Designing a minibinder against a Flavobacterium DUF306 protein

The site on this DUF306 domain-containing protein from Flavobacterium poses a mixed chemical problem. Its strands and loops place hydrophobic side chains among polar groups and positively charged arginines, so a partner must cover nonpolar surface while replacing the hydrogen bonds of any water it displaces.

Target sequence: MTETPTQNINRVWMLVEFKDYKKEFFVEKKAFLDMTNSERASSKMGCNNLSFSYSINDSKSIQFSQGIATRMYCDDAMKLENDFLNEIPSIKNYKVEGHFLTLTSSNGEKMVFVAQDWD

Starting binder, 85 residues: NNYLGNNPTGTLTITVLGRRYRVILRRDGDAVTIYPYLEGEKEPSAIVEFMTDTNDPKELRRKVERALEFVREQLEALIEAAERQ

Predicted structure:
């Protein structure tokens, strides 16, 4: 254990901001990224079960693998799921501010999450 | 077993919580798809996919092995859910 920020990131993160989706859609789909395991992340954007490997490189750098997914078809959730799967491997930075996680891609696009256990 | 190498398909057998599955692997371009069939069933219990552009057989084998681990987790969850009914 060499860095404190990795403990702060090891939570279940509920998606609240990504591209032009409305927040109500994320709530309806219960879209989440579970980072409670220090080396693997699991996720569901309303349809398939998703899995990634990830590593924290320093206090602000993070890298995810390409995803592994079940293959179900969900008419209304496939676009969000595909966007998420395509974006995750390009993430290079993370920032935890209180109960918020921001993931930032190499082109500056962001995904913002709030901790599930913030109550 | 080979876990695809340069072949478009592969097959293997796994056992999950005492149930035997015949697993079919298929590579089509960058997509690798895994179909576990419970012994005696004609439909796969799950379908799992990942994307890769690698042509290195060792790297491909490692990625398939990780995906098979994910497949086991999915099958375990299905078995446990069915036993609770």
């Amino acid at each position: 254990m060499t860095e404190t920020p990795t403990q702060n990131i090891n939570r279940v993160w509920m998606l609240v901001e990504f591209k032009d989706y409305k927040k109500e859609f994320f709530v309806e789909k219960k879209a989440f990224l579970d980072m409670t395991n220090s080396e693997r992340a699991s996720s569901k954007m309303g349809c398939n079960n998703l899995s990634f490997s990830y590593s924290i490189n320093d206090s602000k750098s993070i890298q995810f693998s390409q995803g592994i997914a079940t293959r179900m078809y969900c008419d209304d959730a496939m676009k969000l799921e595909n966007d998420f799967l395509n974006e995750i491997p390009s993430i290079k930075n993370y920032k935890v501010e209180g109960h918020f996680l921001t993931l930032t891609s190499s082109n500056g696009e962001k995904m913002v999450f709030v901790a599930q256990d913030w109550d | 077993n080979n876990y695809l190498g340069n072949n478009p398909t592969g097959t293997l057998t796994i056992t999950v919580l005492g149930r035997r599955y015949r697993v079919i692997l298929r590579r089509d371009g960058d997509a690798v798809t895994i179909y576990p069939y419970l012994e005696g069933e004609k439909e796969p219990s799950a379908i799992v996919e990942f994307m890769t552009d690698t042509n290195d057989p060792k790297e491909l084998r490692r990625k398939v092995e990780r995906a098979l681990e994910f497949v086991r987790e999915q099958l375990e969850a299905l078995i446990e859910a069915a036993e609770r009914q």

All structures here are predicted, and every change in binding is a computational model's judgment of them, not a measurement.

At the start, the binder's fourth strand and the loop before it make backbone hydrogen bonds with target Ala69 and Arg71, while its helix lies across target Arg40, Asn49, Ser51 and Ile68. Each round edits the best binder so far, called the parent sequence.

1. Changing arginine 66 to glutamine and phenylalanine 70 to tyrosine is predicted to be very damaging. In the parent sequence, both helix residues touch target Ile68, and Phe70 also covers target Asn49, Ser51, Ala69 and Thr70. The variant has no reliable pose. An added hydroxyl may be hard to accommodate there, but either edit could be responsible.

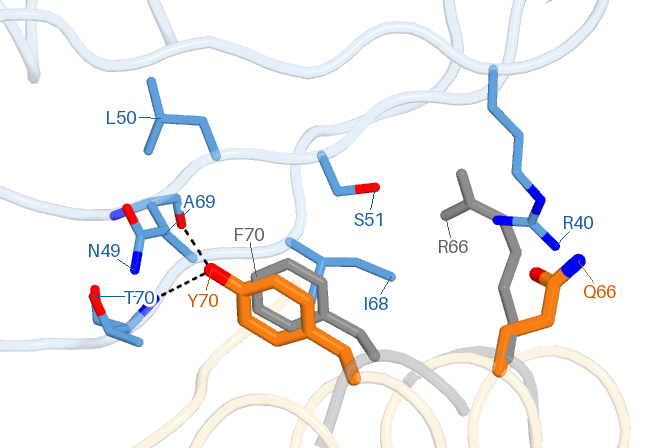
Arginine 66 to glutamine and phenylalanine 70 to tyrosine, with old side chains gray, new ones orange, and target residues, including Arg40, Ser51 and Ile68, blue. Throughout, dashed lines are the polar contacts of just the one model drawn; the text goes by what most predictions agree on, which may be fewer bonds.

2. With glutamate 49 to lysine and glutamine 74 to histidine, predicted affinity is far lower. Binder Glu49 originally forms a salt bridge with target Arg71, and binder Gln74 hydrogen-bonds to target Asn49. Lysine could turn attraction into repulsion, although the variant's placement is too uncertain to confirm this.

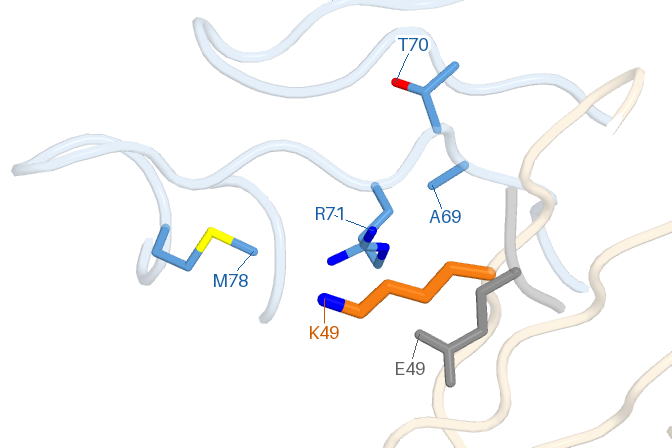
Glutamate 49 to lysine, beside target Ala69, Thr70 and Arg71.

3. Editing isoleucine 47 to threonine and glutamate 49 to valine gives a design that scores below the parent sequence. Both original residues rest against target Arg71. No dependable pose emerges, but threonine offers less nonpolar surface and valine cannot form the salt bridge.

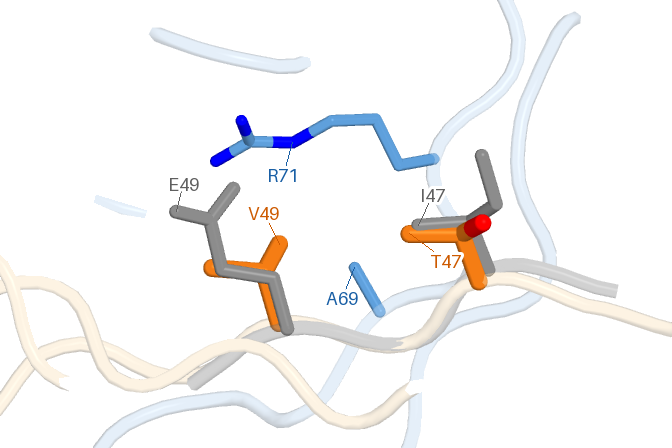
Isoleucine 47 to threonine and glutamate 49 to valine, with target Ala69 and Arg71.

4. Threonine 33 to aspartate, paired with phenylalanine 70 to leucine, is predicted to destabilize the complex greatly. Binder Thr33, in the third strand, only grazes target Arg71, whereas binder Phe70 is central to the interface. Losing the broad ring is the likelier cause, though the new contacts cannot be established.

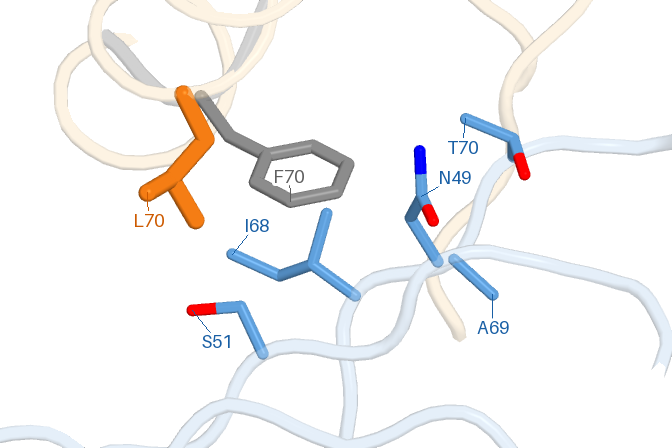
Phenylalanine 70 to leucine, overlaid on the parent's pose near target Asn49, Ser51 and Ile68.

5. The combination of alanine 67 to glutamate and glutamine 74 to leucine underperforms badly in silico. The binder's small Ala67 fits against target Ile68, probably a poor neighbor for a larger, charged group. Leucine also cannot reproduce glutamine's hydrogen bond to target Asn49. The model finds no convincing arrangement for this variant.

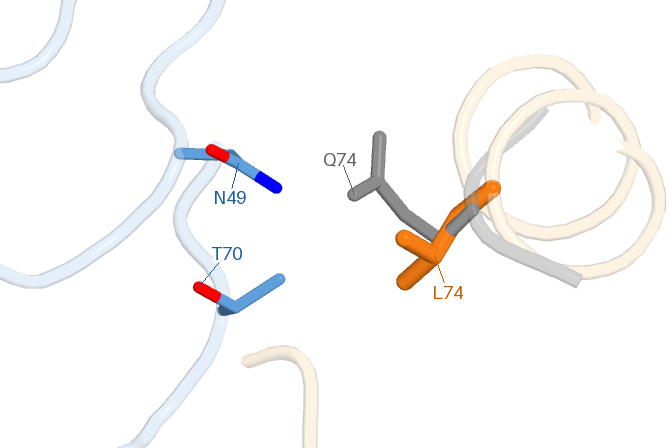
Glutamine 74 to leucine, overlaid on the parent's pose beside target Asn49 and Thr70.

6. Predicted affinity is again far lower with glutamate 69 to aspartate and phenylalanine 70 to tyrosine. Binder Glu69 forms a salt bridge with target Arg40, which the shorter aspartate may struggle to reach. The pose is unresolved, and the recurrence of tyrosine casts suspicion on its hydroxyl without isolating it.

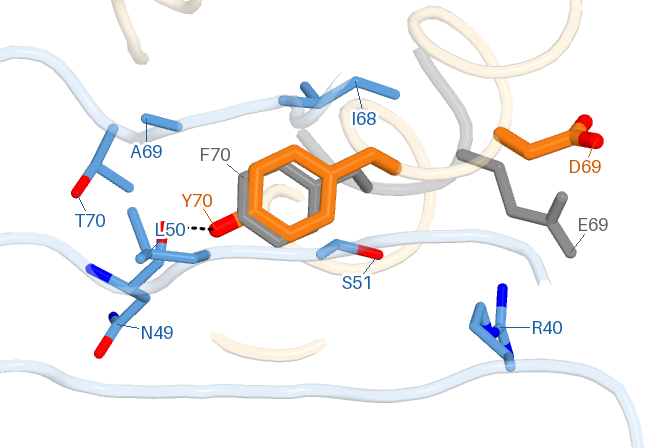
Glutamate 69 to aspartate and phenylalanine 70 to tyrosine, near target Arg40, Asn49 and Ile68.

7. Changing asparagine 7 to serine and arginine 66 to isoleucine is predicted to be highly advantageous, and both edits enter the parent sequence. Binder loop position 7 makes no lasting target contact before or after. Binder Arg66 hydrogen-bonds to target Ser53 and the backbone of target Phe52, but holds its positive charge close to target Arg40. Isoleucine gives up those bonds and merely brushes target Ile68. Relief of repulsion plausibly outweighs the lost contacts. Glutamine also removes this charge in round 1, where the accompanying tyrosine may mask any benefit.

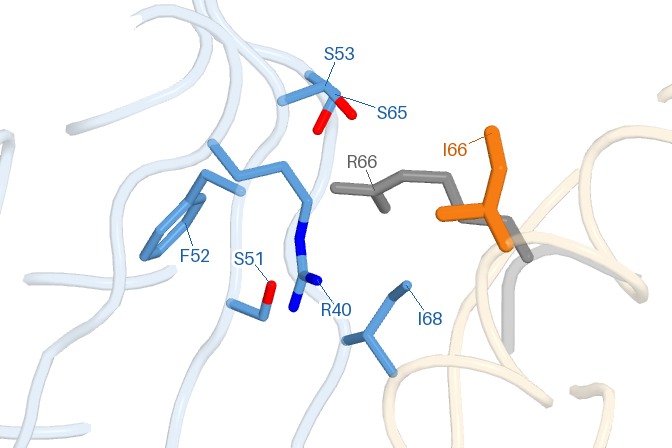
Arginine 66 to isoleucine, with target Arg40, Phe52, Ser53 and Ile68.

8. With isoleucine 66 to lysine and leucine 78 to isoleucine, the design scores far below its new parent. Binder position 78 has no persistent target contact in either form, while Lys66 lightly touches target Ser53 and Ile68. Restoring positive charge near target Arg40 fits the repulsion explanation.

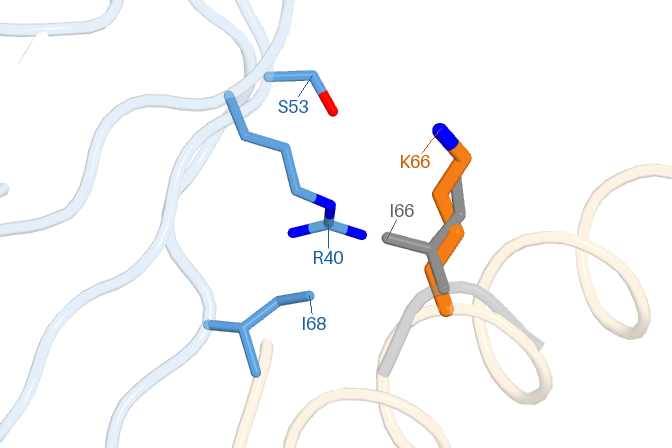
Isoleucine 66 to lysine, near target Arg40, Ser53 and Ile68.

9. Alanine 46 to valine, paired with phenylalanine 50 to glutamine, is predicted to stabilize the complex, so both are carried forward. Valine reaches target Thr70, which alanine does not steadily contact, and glutamine retains the packing against target Ile68. Binder Met51 gains a backbone hydrogen bond with target Gly67, extending the strand pairing. These gains apparently outweigh the loss of salt bridges from binder Glu49 to target Arg71 and from binder Glu73 to target Arg40, though neither edit can claim the credit alone.

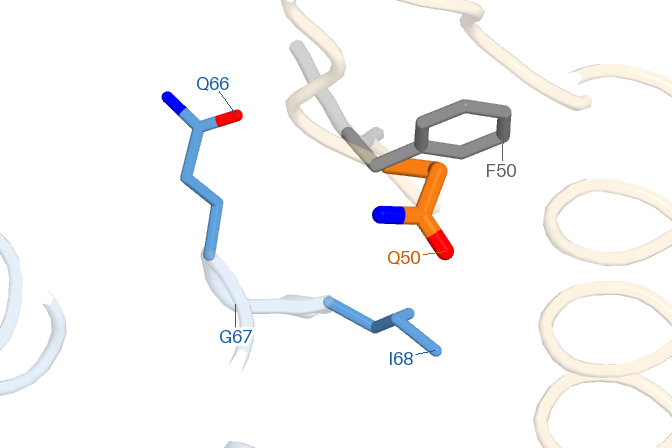
Phenylalanine 50 to glutamine, beside target Gln66, Gly67 and Ile68.

10. Editing phenylalanine 70 to tyrosine and glutamine 74 to leucine makes predicted affinity much lower. Both original residues lie against target Asn49 and Thr70, and the variant cannot be placed with confidence. Each edit has accompanied a loss before, suggesting that this patch prefers a plain aromatic ring beside a hydrogen-bonding amide.

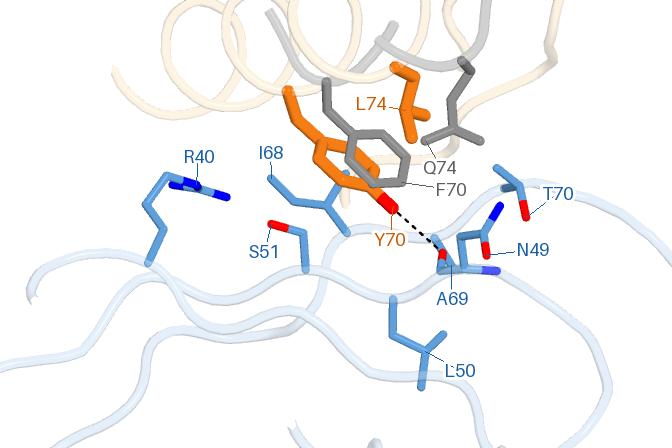
Phenylalanine 70 to tyrosine and glutamine 74 to leucine, with target Asn49, Ser51 and Thr70.

11. Together, aspartate 53 to lysine and glutamine 74 to alanine are predicted to be severely damaging. Binder Asp53, in a loop, makes a backbone hydrogen bond to target Gln66, which lysine only skims. Alanine loses glutamine's contacts with target Asn49 and Thr70. The interface probably loosens at both ends.

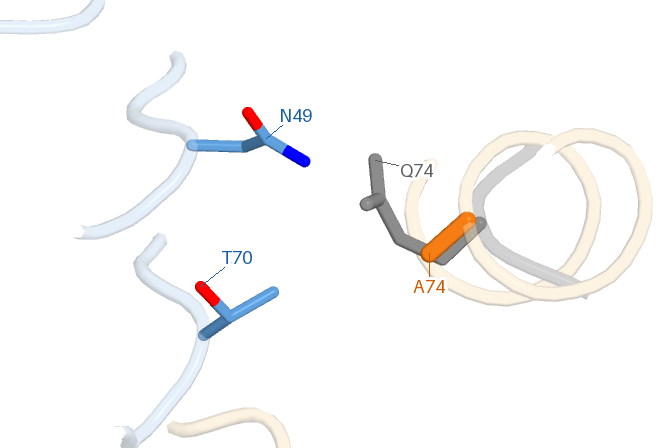
Glutamine 74 to alanine, beside target Asn49 and Thr70.

12. A variant with threonine 33 to tryptophan and glutamate 49 to tryptophan scores far below the parent sequence. Both rings lie against target Arg71, and binder position 49 keeps its backbone hydrogen bond with target Ala69. The contacts do not explain this loss.

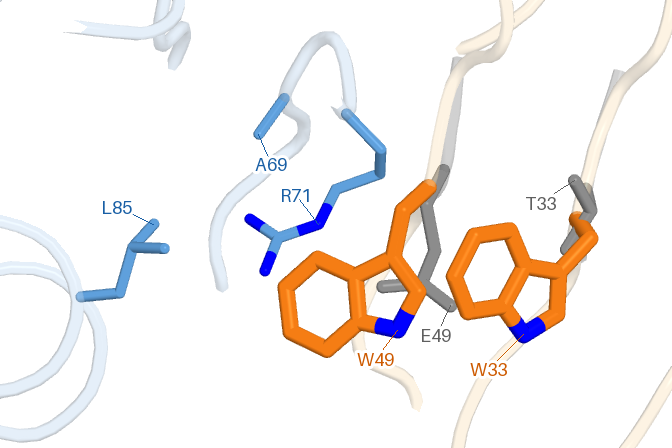
Threonine 33 to tryptophan and glutamate 49 to tryptophan, with target Ala69, Arg71 and Leu85.

13. Changing valine 46 to isoleucine and glutamine 50 to phenylalanine lowers predicted affinity. Isoleucine, although larger, loses the contact with target Thr70. Phenylalanine still meets target Ile68, but the backbone bond between binder Met51 and target Gly67 disappears. This undoes the contacts gained in round 9, supporting their value without separating the two positions.

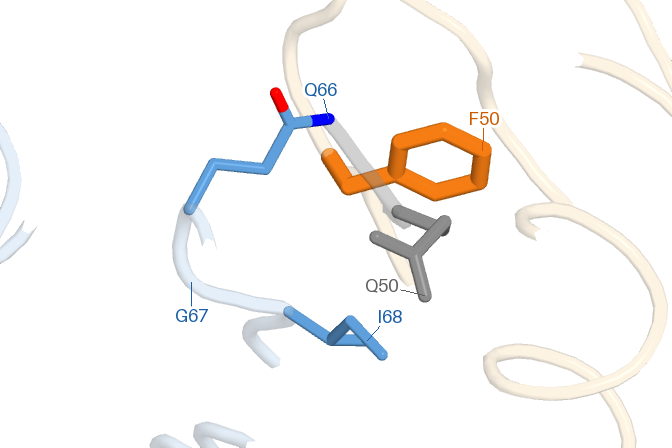
Glutamine 50 to phenylalanine, near target Gln66, Gly67 and Ile68.

14. The pairing of valine 48 to histidine with aspartate 53 to tyrosine underperforms by a wide margin in silico. In the parent sequence, Val48 sits against target Thr70 and Asp53 bonds to target Gln66. No trustworthy pose remains. Valine is compact and favors strands, so histidine may disturb both packing and backbone alignment.

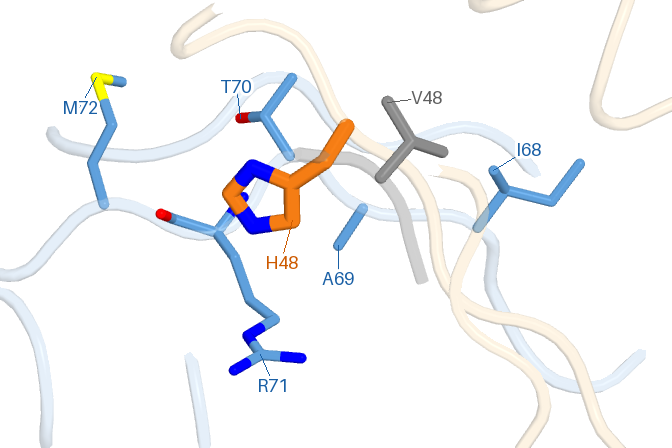
Valine 48 to histidine, overlaid on the parent's pose near target Ile68, Thr70 and Met72.

15. Valine 46 to tryptophan and valine 48 to arginine are predicted to destabilize the complex severely. Both valines touch target Thr70. The bound geometry becomes uncertain, but the larger replacements may crowd this spot, and arginine adds positive charge near target Arg71.

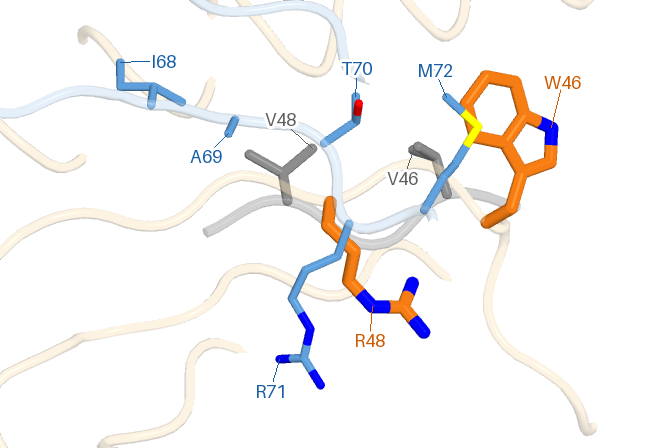
Valine 46 to tryptophan and valine 48 to arginine, overlaid on the parent's pose beside target Thr70, Arg71 and Met72.

16. With methionine 51 to glutamine and phenylalanine 70 to leucine, predicted affinity is far lower. Binder Met51 originally rests on target Gln66, while binder Phe70 spans target Asn49, Ser51, Ile68 and Thr70. The model settles on no clear pose. As in round 4, leucine may cover too little surface, though losing methionine could also contribute.

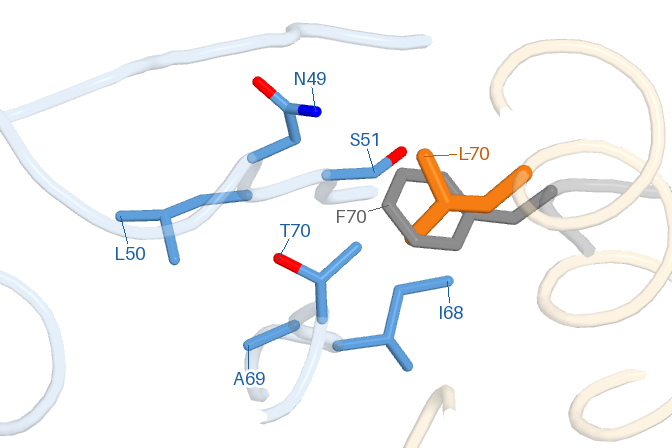
Phenylalanine 70 to leucine, with target Asn49, Ser51, Ile68 and Thr70.

The best design comes from round 9 and carries asparagine 7 to serine, alanine 46 to valine, phenylalanine 50 to glutamine and arginine 66 to isoleucine. It far outperforms the starting binder in silico, and its interface is predicted with confidence.

Final sequence: NNYLGNSPTGTLTITVLGRRYRVILRRDGDAVTIYPYLEGEKEPSVIVEQMTDTNDPKELRRKVEIALEFVREQLEALIEAAERQ

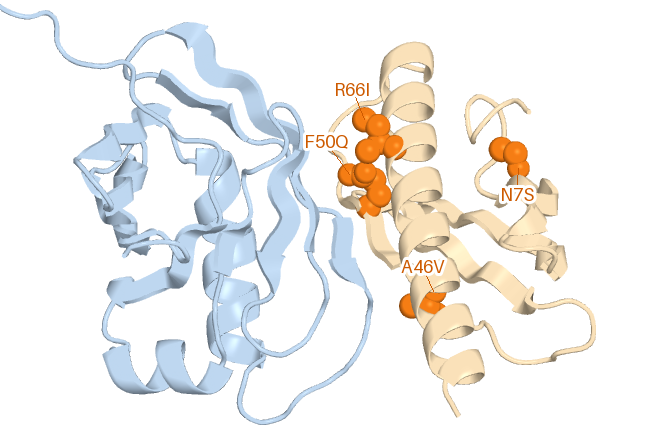
The whole final complex, with the target pale blue, the binder pale orange, and side chains that differ from the start as orange spheres.

The predictions favor a binder that pairs its backbone with the target's, through binder Ile47, Glu49 and Met51 against target Arg71, Ala69 and Gly67, with binder Asp53 reaching target Gln66. Along this stretch they favor compact valines at binder positions 46 and 48 against target Thr70, and glutamine at 50 beside target Ile68. On the binder's helix, the preferred set is an uncharged isoleucine at 66, a small alanine at 67, phenylalanine at 70, and glutamine at 74 to hydrogen-bond with target Asn49.

The predictions disfavor positive charge near target Arg40 or Arg71, bulky replacements at binder positions 46, 48 and 49, and tyrosine or leucine at binder position 70. Because every round combines two edits, these preferences remain inferences. Overall, backbone pairing and close fit appear to matter more here than keeping salt bridges.